Mutating a nanobody against a Maribacter NTF2 family protein

The target was a nuclear transport factor 2 family protein from Maribacter.

Target sequence: MRRLFTTILLVSFLCSFSQTQEEAVKNTVDSFFESFHGRDAKGMQKWIHKDAVLRRTAPNENGIQALRVQNFDDLINGVASIPETTLFEEKLLSYTVQVDGPLAHVWTPYEFWMDNKLHHAGANSIQLFLEDGVWKIIYLVDSRTVEGATD

Starting nanobody: QVQLVESGGGPVEAGGSLRLSCAASGRTDGIVAMAWFRQAPGKEREFLSVLKYYADSVSIADSVKGRFTMSRDPAKITVYLQMNGLKPEDTAVYYCAASDDILPYNWDRPENYYDWGQGTQVTVSS

Computed backbone of the complex, before any changes:
């Protein structure tokens, strides 16, 4: 009886710990994009590791998919410069979260909307590191594989 | 795909003026910015100006500020480069470029533009 109750309690604790870390990782991603939508440069920086890497796959001038090298400072300054009269939203459609100790990965298919019209879509591949009790983004690669309608 | 067609280049005497135009066709709904670059023989492409549709603003490179102005057609995706006080060193192929990505901050970099015209030659004689 005592050994069975101890085993059940330990298993329940481990399941709760795993679910809590997945929720914390998802909360970092959601908080970053909340700040993104709010044009909040300080808010976005809070969730990004100082050495974080930003990449994008997107068509080149010949329409062929290519790797673009970007950085988070340019992203943050670009977003913060968007006038309030321009509506935009990155809609995260679903989350696939994987956690192993201080490392996490999040896969989020997305749609980017501008002025209430679909502009483009793809997926985010996001890596996170647990630093001093906070999940921070260390790598973000997105893809652009769907274009919005012309009319 | 976006197709960009520049026009309005040609020979001009020093001190003269030209107006370049760039008309966009195809998938133009996604365009958030259009820019002018130029390339002299043996040189890299040089940024001249950008019109950011999403911000309704124009930025002009210091090297041509006061001589060149950029504007747009109010009804269609067409931009203009008015060039005044032309000098022999302005001789180059002038390119129109378009971006459908509002996230870049450094609009003076050619790699932030996905679509390019074939260019129009401007030749300034002394």
């Amino acid at each position: 009886m005592r050994r069975l109750f101890t085993t059940i309690l330990l298993v329940s604790f481990l399941c709760s710990f795993s679910q809590t870390q997945e929720e914390a990782v998802k909360n970092t991603v959601d908080s970053f994009f909340e700040s993104f939508h709010g044009r909040d440069a300080k808010g976005m920086q809070k969730w990004i590791h100082k050495d974080a890497v930003l990449r994008r796959t997107a068509p080149n001038e010949n329409g062929i998919q290519a790797l673009r090298v970007q950085n988070f400072d340019d992203l943050i300054n670009g977003v913060a410069s968007i006038p309030e009269t321009t509506l935009f939203e990155e809609k995260l459609l679903s989350y696939t979260v994987q956690v192993d100790g201080p490392l996490a990965h999040v896969w989020t298919p997305y749609e980017f909307w501008m002025d209430n019209k679909l502009h483009h879509a793809g997926a985010n591949s996001i890596q996170l590191f647990l630093e001093d009790g906070v999940w921070k983004i260390i790598y973000l690669v997105d893809s652009r594989t769907v274009e919005g309608a012309t009319d | 795909q976006v197709q960009l067609v520049e026009s309005g280049g040609g020979p001009v005497e020093a001190g003269g003026s030209l107006r370049l135009s760039c008309a966009a066709s195809g998938r133009t709904d996604g365009i958030v910015a259009m820019a002018w670059f130029r390339q002299a023989p043996g040189k890299e492409r040089e940024f001249l100006s950008v019109l950011k549709y999403y911000a309704d603003s124009v930025s002009i490179a210091d090297s041509v500020k006061g001589r060149f102005t950029m504007s747009r057609d109010p009804a269609k995706i067409t931009v203009y480069l008015q060039m005044n006080g032309l000098k022999p060193e302005d001789t180059a192929v002038y390119y129109c470029a378009a971006s459908d990505d509002i996230l870049p901050y450094n609009w003076d970099r050619p790699e932030n533009y996905y679509d390019w015209g074939q260019g129009t030659q401007v030749t300034v004689s002394s």

Every structure and binding outcome here came from computation, not measurement.

The first design changed nanobody asparagine 106 to histidine (numbering sequentially along each chain), and predicted binding improved. This CDR3 residue hydrogen bonded to the target's helical Asp74 both before and after, so the contacts did not explain the gain. The His106 design became the reference, the best design so far and the base for further mutations.

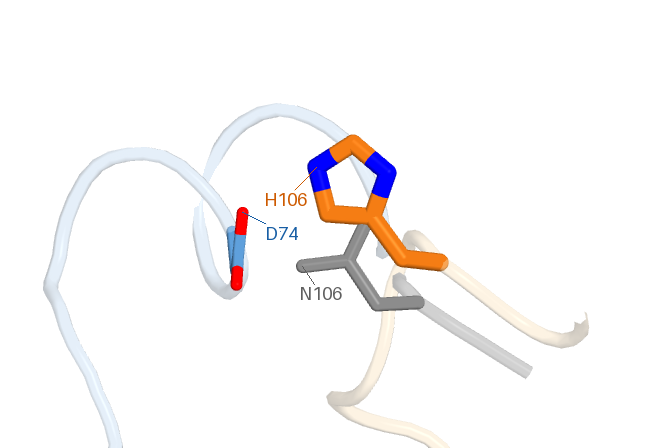
Asparagine 106 to histidine beside target Asp74, with the old side chain gray, the new one orange and the target blue. In every panel, a dashed line is a polar contact in that particular model; a bond that most other predictions lack is treated as absent in the text.

Scoring tyrosine 54 to serine with aspartate 101 to glutamate suggested far poorer binding. In the reference, Tyr54 in CDR2 lay against target Ile82 and made a backbone hydrogen bond to Thr86. Asp101 in CDR3 formed salt bridges with target Arg56 and Arg68 and a hydrogen bond with Gln70. The variant could not be placed reliably. Losing the ring or lengthening the acid could each have been responsible, and neither mutation was kept.

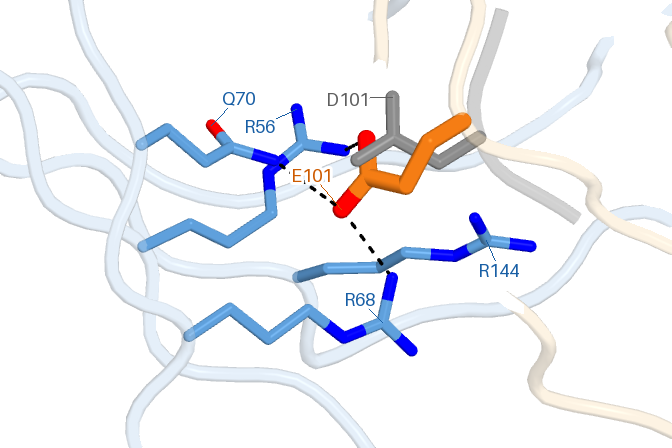
Aspartate 101 to glutamate, with target Arg56, Arg68, Gln70 and Arg144.

With isoleucine 102 to tyrosine and tyrosine 114 to aspartate, both in CDR3, predicted engagement fell sharply. Ile102 had nestled against target Ile82 and Met114, and nanobody Tyr114 against target Arg68. No trustworthy pose emerged. The hydrophobic patch may not have suited a larger, more polar residue, or an acid may have been a poor substitute for a ring lying on arginine. The reference stood.

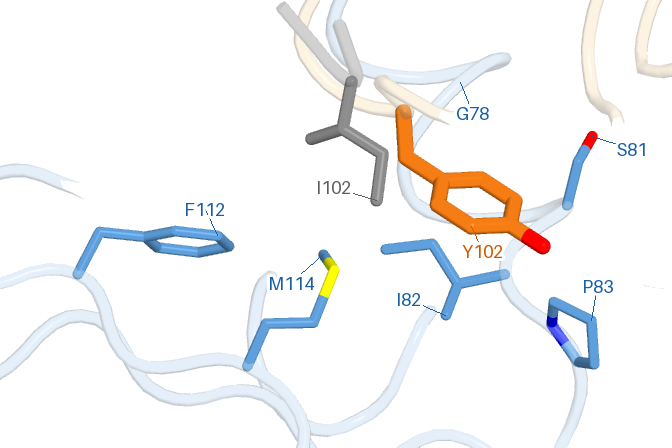
Isoleucine 102 to tyrosine, with target residues including Ile82, Phe112 and Met114.

For aspartate 29 to serine, the prediction was that binding held. Asp29 in CDR1 had only grazed target Lys117, His119, Ala149 and Thr150. Serine hydrogen bonded to the backbone of target Gly148 and Ala149 and rested against Thr150. Bonds to a possibly mobile chain end may have been worth little, and the mutation was not adopted here.

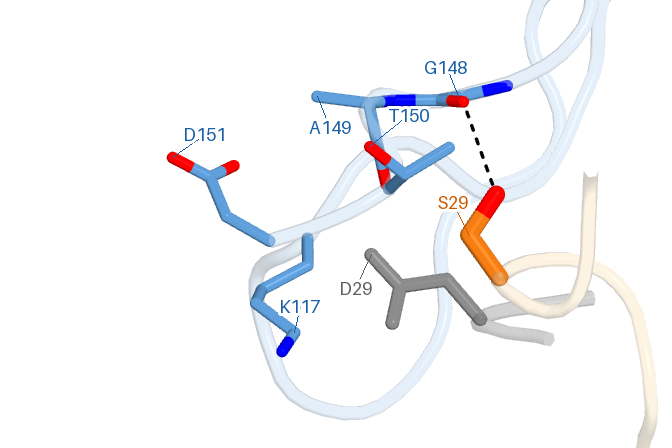
Aspartate 29 to serine, with target Lys117 and Gly148 through Asp151.

Modelling tyrosine 54 to serine with tyrosine 105 to serine suggested much weaker binding. Tyr54 had contacted target Ile82 and Thr86, while Tyr105 in CDR3 covered Asp74, Asn77 and Gly78 on a target helix. The model found no convincing placement. Serine probably could not replace the broad surface of a ring, although the cost at each position was unresolved. Both mutations were dropped.

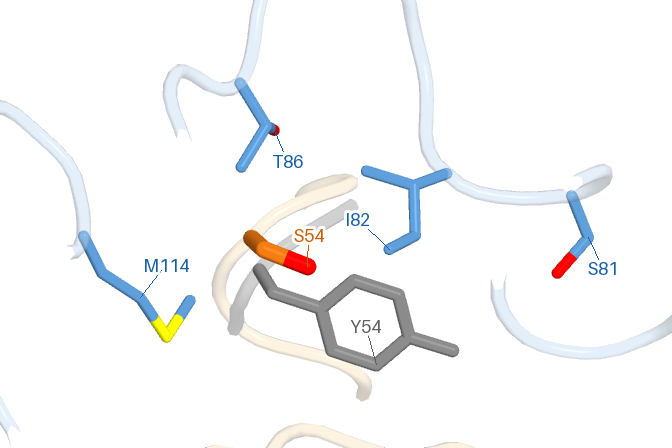
Tyrosine 54 to serine, overlaid on the reference pose near target Ser81, Ile82, Thr86 and Met114.

The variant with aspartate 101 to histidine and leucine 103 to tyrosine was predicted to engage less well. His101 touched target Arg56 and Arg144 and hydrogen bonded to Arg68, but the aspartate's salt bridges were gone. In CDR3, Leu103 had contacted target Leu75, and tyrosine added Arg56 and Val79. Nanobody Ile102 also reached target Phe88. Lost charge pairing or a hydroxyl in greasy surroundings may have outweighed the added contact, and the reference was unchanged.

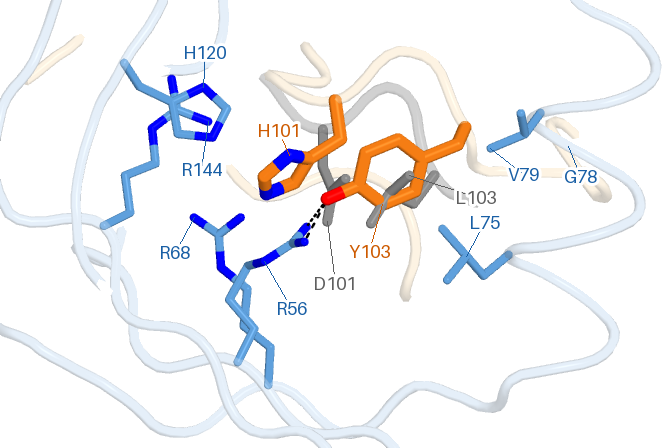
Leucine 103 to tyrosine and aspartate 101 to histidine, near target Arg56, Arg68, Leu75, Val79 and Arg144.

When aspartate 29 to serine was paired with leucine 103 to phenylalanine, predicted binding improved. Ser29 replaced glancing contacts with a hydrogen bond to the backbone of target Gly148 and packing against Thr150. Phe103 reached beyond target Leu75 to Phe36, Val79, Ile82 and Phe112, a hydrophobic pocket chemically suited to a nonpolar ring. Because Ser29 alone had been neutral, phenylalanine probably contributed, at least in this combination. This design became the reference.

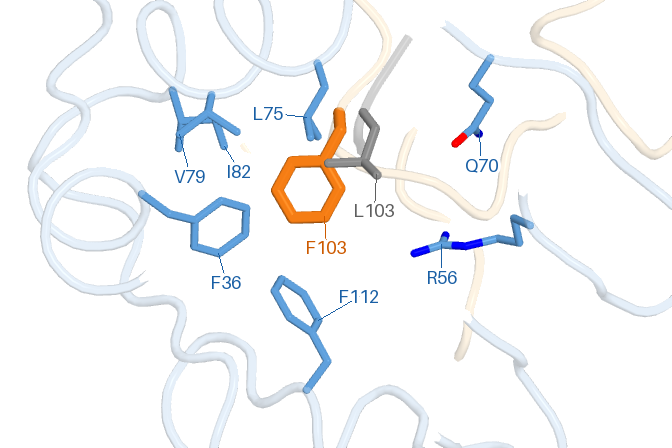
Leucine 103 to phenylalanine, among target Phe36, Leu75, Val79, Ile82 and Phe112.

Scoring aspartate 100 to tyrosine with tyrosine 114 to lysine suggested far poorer binding. Asp100 in CDR3 had formed salt bridges with target Arg68 and Arg144, plus a backbone hydrogen bond to the latter, and nanobody Tyr114 had leaned on target Arg68. The variant had no dependable pose. Removing an acid and adding a positive charge beside arginines plausibly spoiled the electrostatic match, and the pair was discarded.

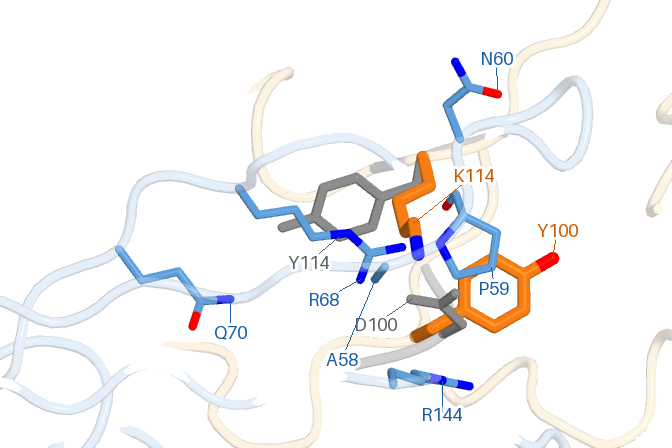
Aspartate 100 to tyrosine and tyrosine 114 to lysine, overlaid on the reference pose near target Asn60, Arg68 and Arg144.

With proline 104 to tyrosine and histidine 106 to arginine, modelled engagement weakened. Pro104 in CDR3 had only skimmed target Gly78, and tyrosine was similarly marginal against Gln70, Asp74 and Gly78. Nanobody residue 106 hardly reached target Asp74 in either form, while Ser29 gained a hydrogen bond to the backbone of target Ala149. These contacts did not explain the decline, and neither mutation was kept.

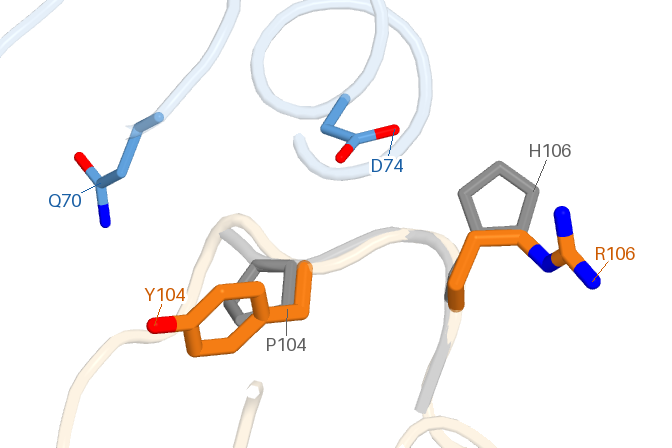
Proline 104 to tyrosine and histidine 106 to arginine, with target Gln70 and Asp74.

For tyrosine 54 to phenylalanine with proline 104 to threonine, the prediction was better binding. The ring at 54 shifted from target Ile82 to Pro83, and the backbone hydrogen bond to Thr86 remained. Thr104, like proline, only brushed target Gly78. Elsewhere, nanobody Phe103 gained contact with target Phe88, and nanobody Arg109 lost a salt bridge to target Asp74. Either ring placement or altered loop geometry might have helped. Both mutations entered the reference.

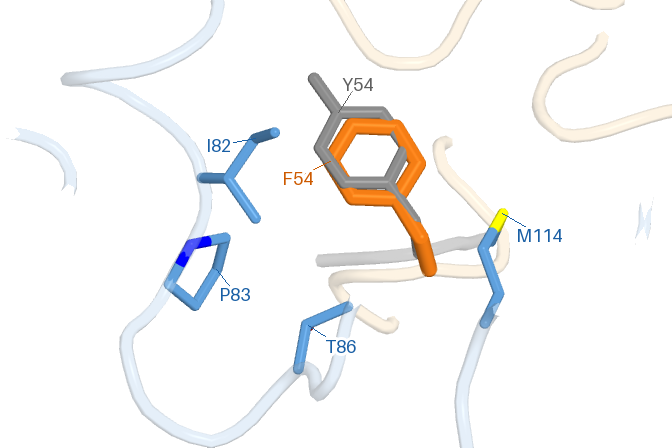
Tyrosine 54 to phenylalanine, with target Ile82, Pro83, Thr86 and Met114.

Modelling phenylalanine 103 to alanine suggested essentially unchanged binding. The ring had touched target Phe36, Leu75, Val79, Ile82, Phe88 and Phe112, whereas alanine scarcely reached Asp74, Leu75, Gly78 and Val79. Nanobody Phe54 gained packing against target Thr86, but the contacts did not explain why emptying the pocket cost so little. Filling it was apparently optional in this background. The reference retained Phe103.

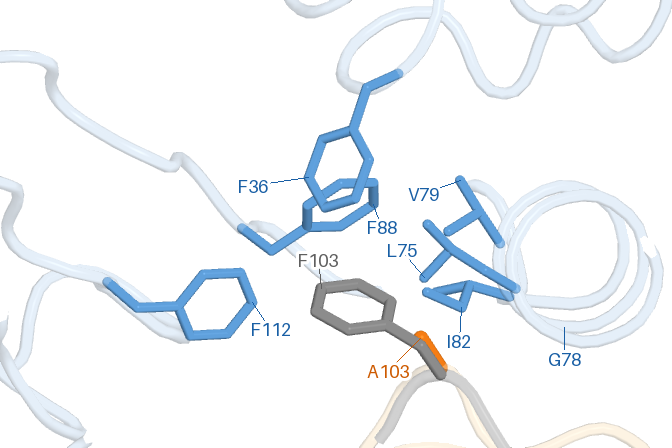
Phenylalanine 103 to alanine, among target Phe36, Leu75, Val79, Ile82, Phe88 and Phe112.

The arginine 27 to lysine variant's predicted engagement remained steady. Arg27 in CDR1 had rested against target Glu147, while lysine found no consistent partner, suggesting that this loop contact contributed little. Arg27 stayed.

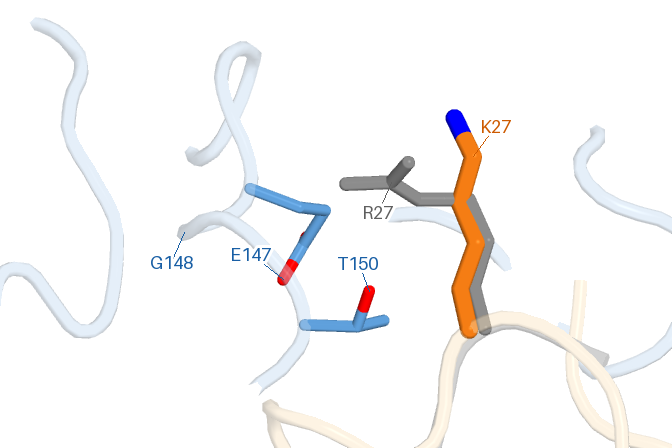
Arginine 27 to lysine, with target Glu147, Gly148 and Thr150.

When valine 32 to leucine was combined with threonine 104 to arginine, predicted binding worsened greatly. Leu32 in CDR1 kept valine's partners, target Met114 and His119. Arg104 went beyond threonine's faint contact to touch target Gln70 and form a salt bridge with Asp74. Nanobody Tyr105 and His106 gained backbone hydrogen bonds to that aspartate. However, Tyr105 lost its packing against target Asp74 and Gly78, and nanobody Phe54 left target Pro83. The new polar bonds may have come at the expense of aromatic packing, though neither mutation was isolated. The reference stood.

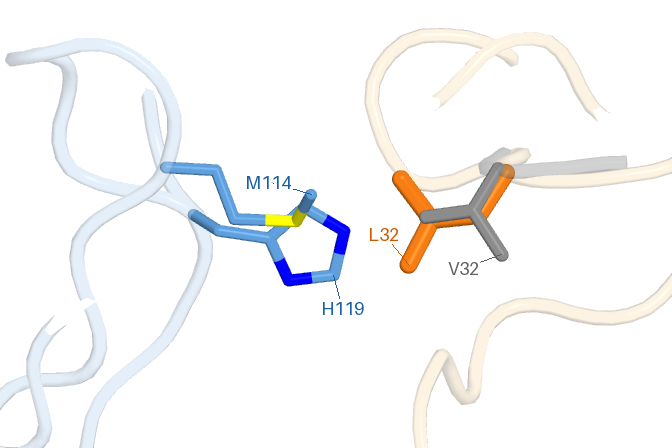
Valine 32 to leucine, with target Met114 and His119.

Scoring phenylalanine 103 to leucine suggested about the same binding. Of the ring's partners, the original leucine kept only target Phe36 and Leu75. As with alanine, less contact carried no clear penalty, which cautioned against crediting the earlier gain simply to pocket filling. Phe103 was retained.

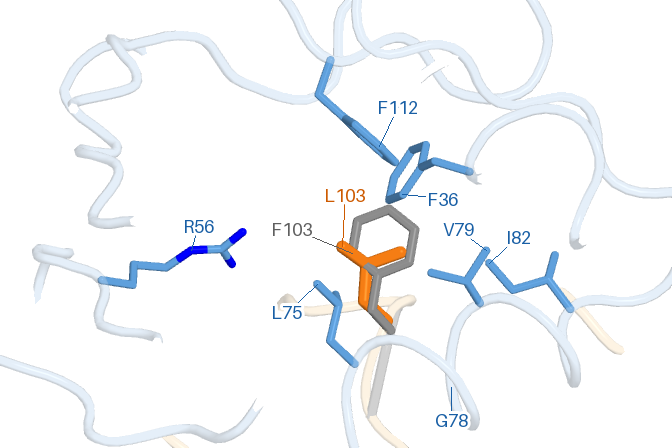
Phenylalanine 103 to leucine, among target Phe36, Leu75, Val79, Ile82 and Phe112.

The arginine 27 to asparagine variant's modelled engagement held level. Asparagine traded contact with target Glu147 for hydrogen bonds to Thr150 and the Gly148 backbone, while nanobody Ser29 lost its packing against target Thr150. Contacts along this tail again seemed interchangeable, and the mutation was not adopted.

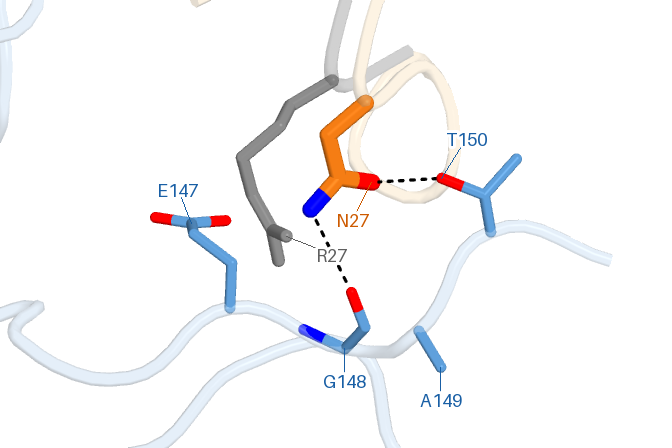
Arginine 27 to asparagine, with target Glu147 through Thr150.

The best design overall was the tenth, carrying aspartate 29 to serine, tyrosine 54 to phenylalanine, leucine 103 to phenylalanine, proline 104 to threonine and asparagine 106 to histidine. It was predicted to bind far better than the start, with a confidently modelled interface.

Final nanobody: QVQLVESGGGPVEAGGSLRLSCAASGRTSGIVAMAWFRQAPGKEREFLSVLKYFADSVSIADSVKGRFTMSRDPAKITVYLQMNGLKPEDTAVYYCAASDDIFTYHWDRPENYYDWGQGTQVTVSS

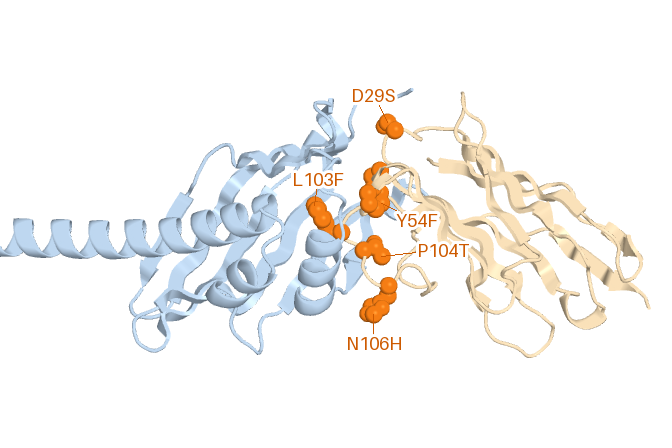
The final complex, with the target pale blue, the nanobody pale orange and side chains that differ from the start as orange spheres.

Overall, the predictions favored a binder with aspartates at 100 and 101 facing target Arg56, Arg68 and Arg144, and compact hydrophobic residues at 32 and 102 against target Met114. They also favored aromatic rings on the binder: Phe54 on target Pro83, Tyr105 along the target's Asp74 helix and Tyr114 on target Arg68. These positions appeared to carry the interface, although all were mutated only in pairs.

Histidine at binder position 106 was the only single mutation that improved predicted binding. Position 103 accepted nonpolar side chains from alanine to phenylalanine in the final background, and positions 27 and 29 tolerated the polar replacements tried. The predictions disfavored designs that altered the aspartates at 100 or 101, replaced the rings at 54, 105 or 114 with polar or charged residues, enlarged 32 or 102, put tyrosine at 103, or placed a bulky residue at 104, even when new contacts appeared.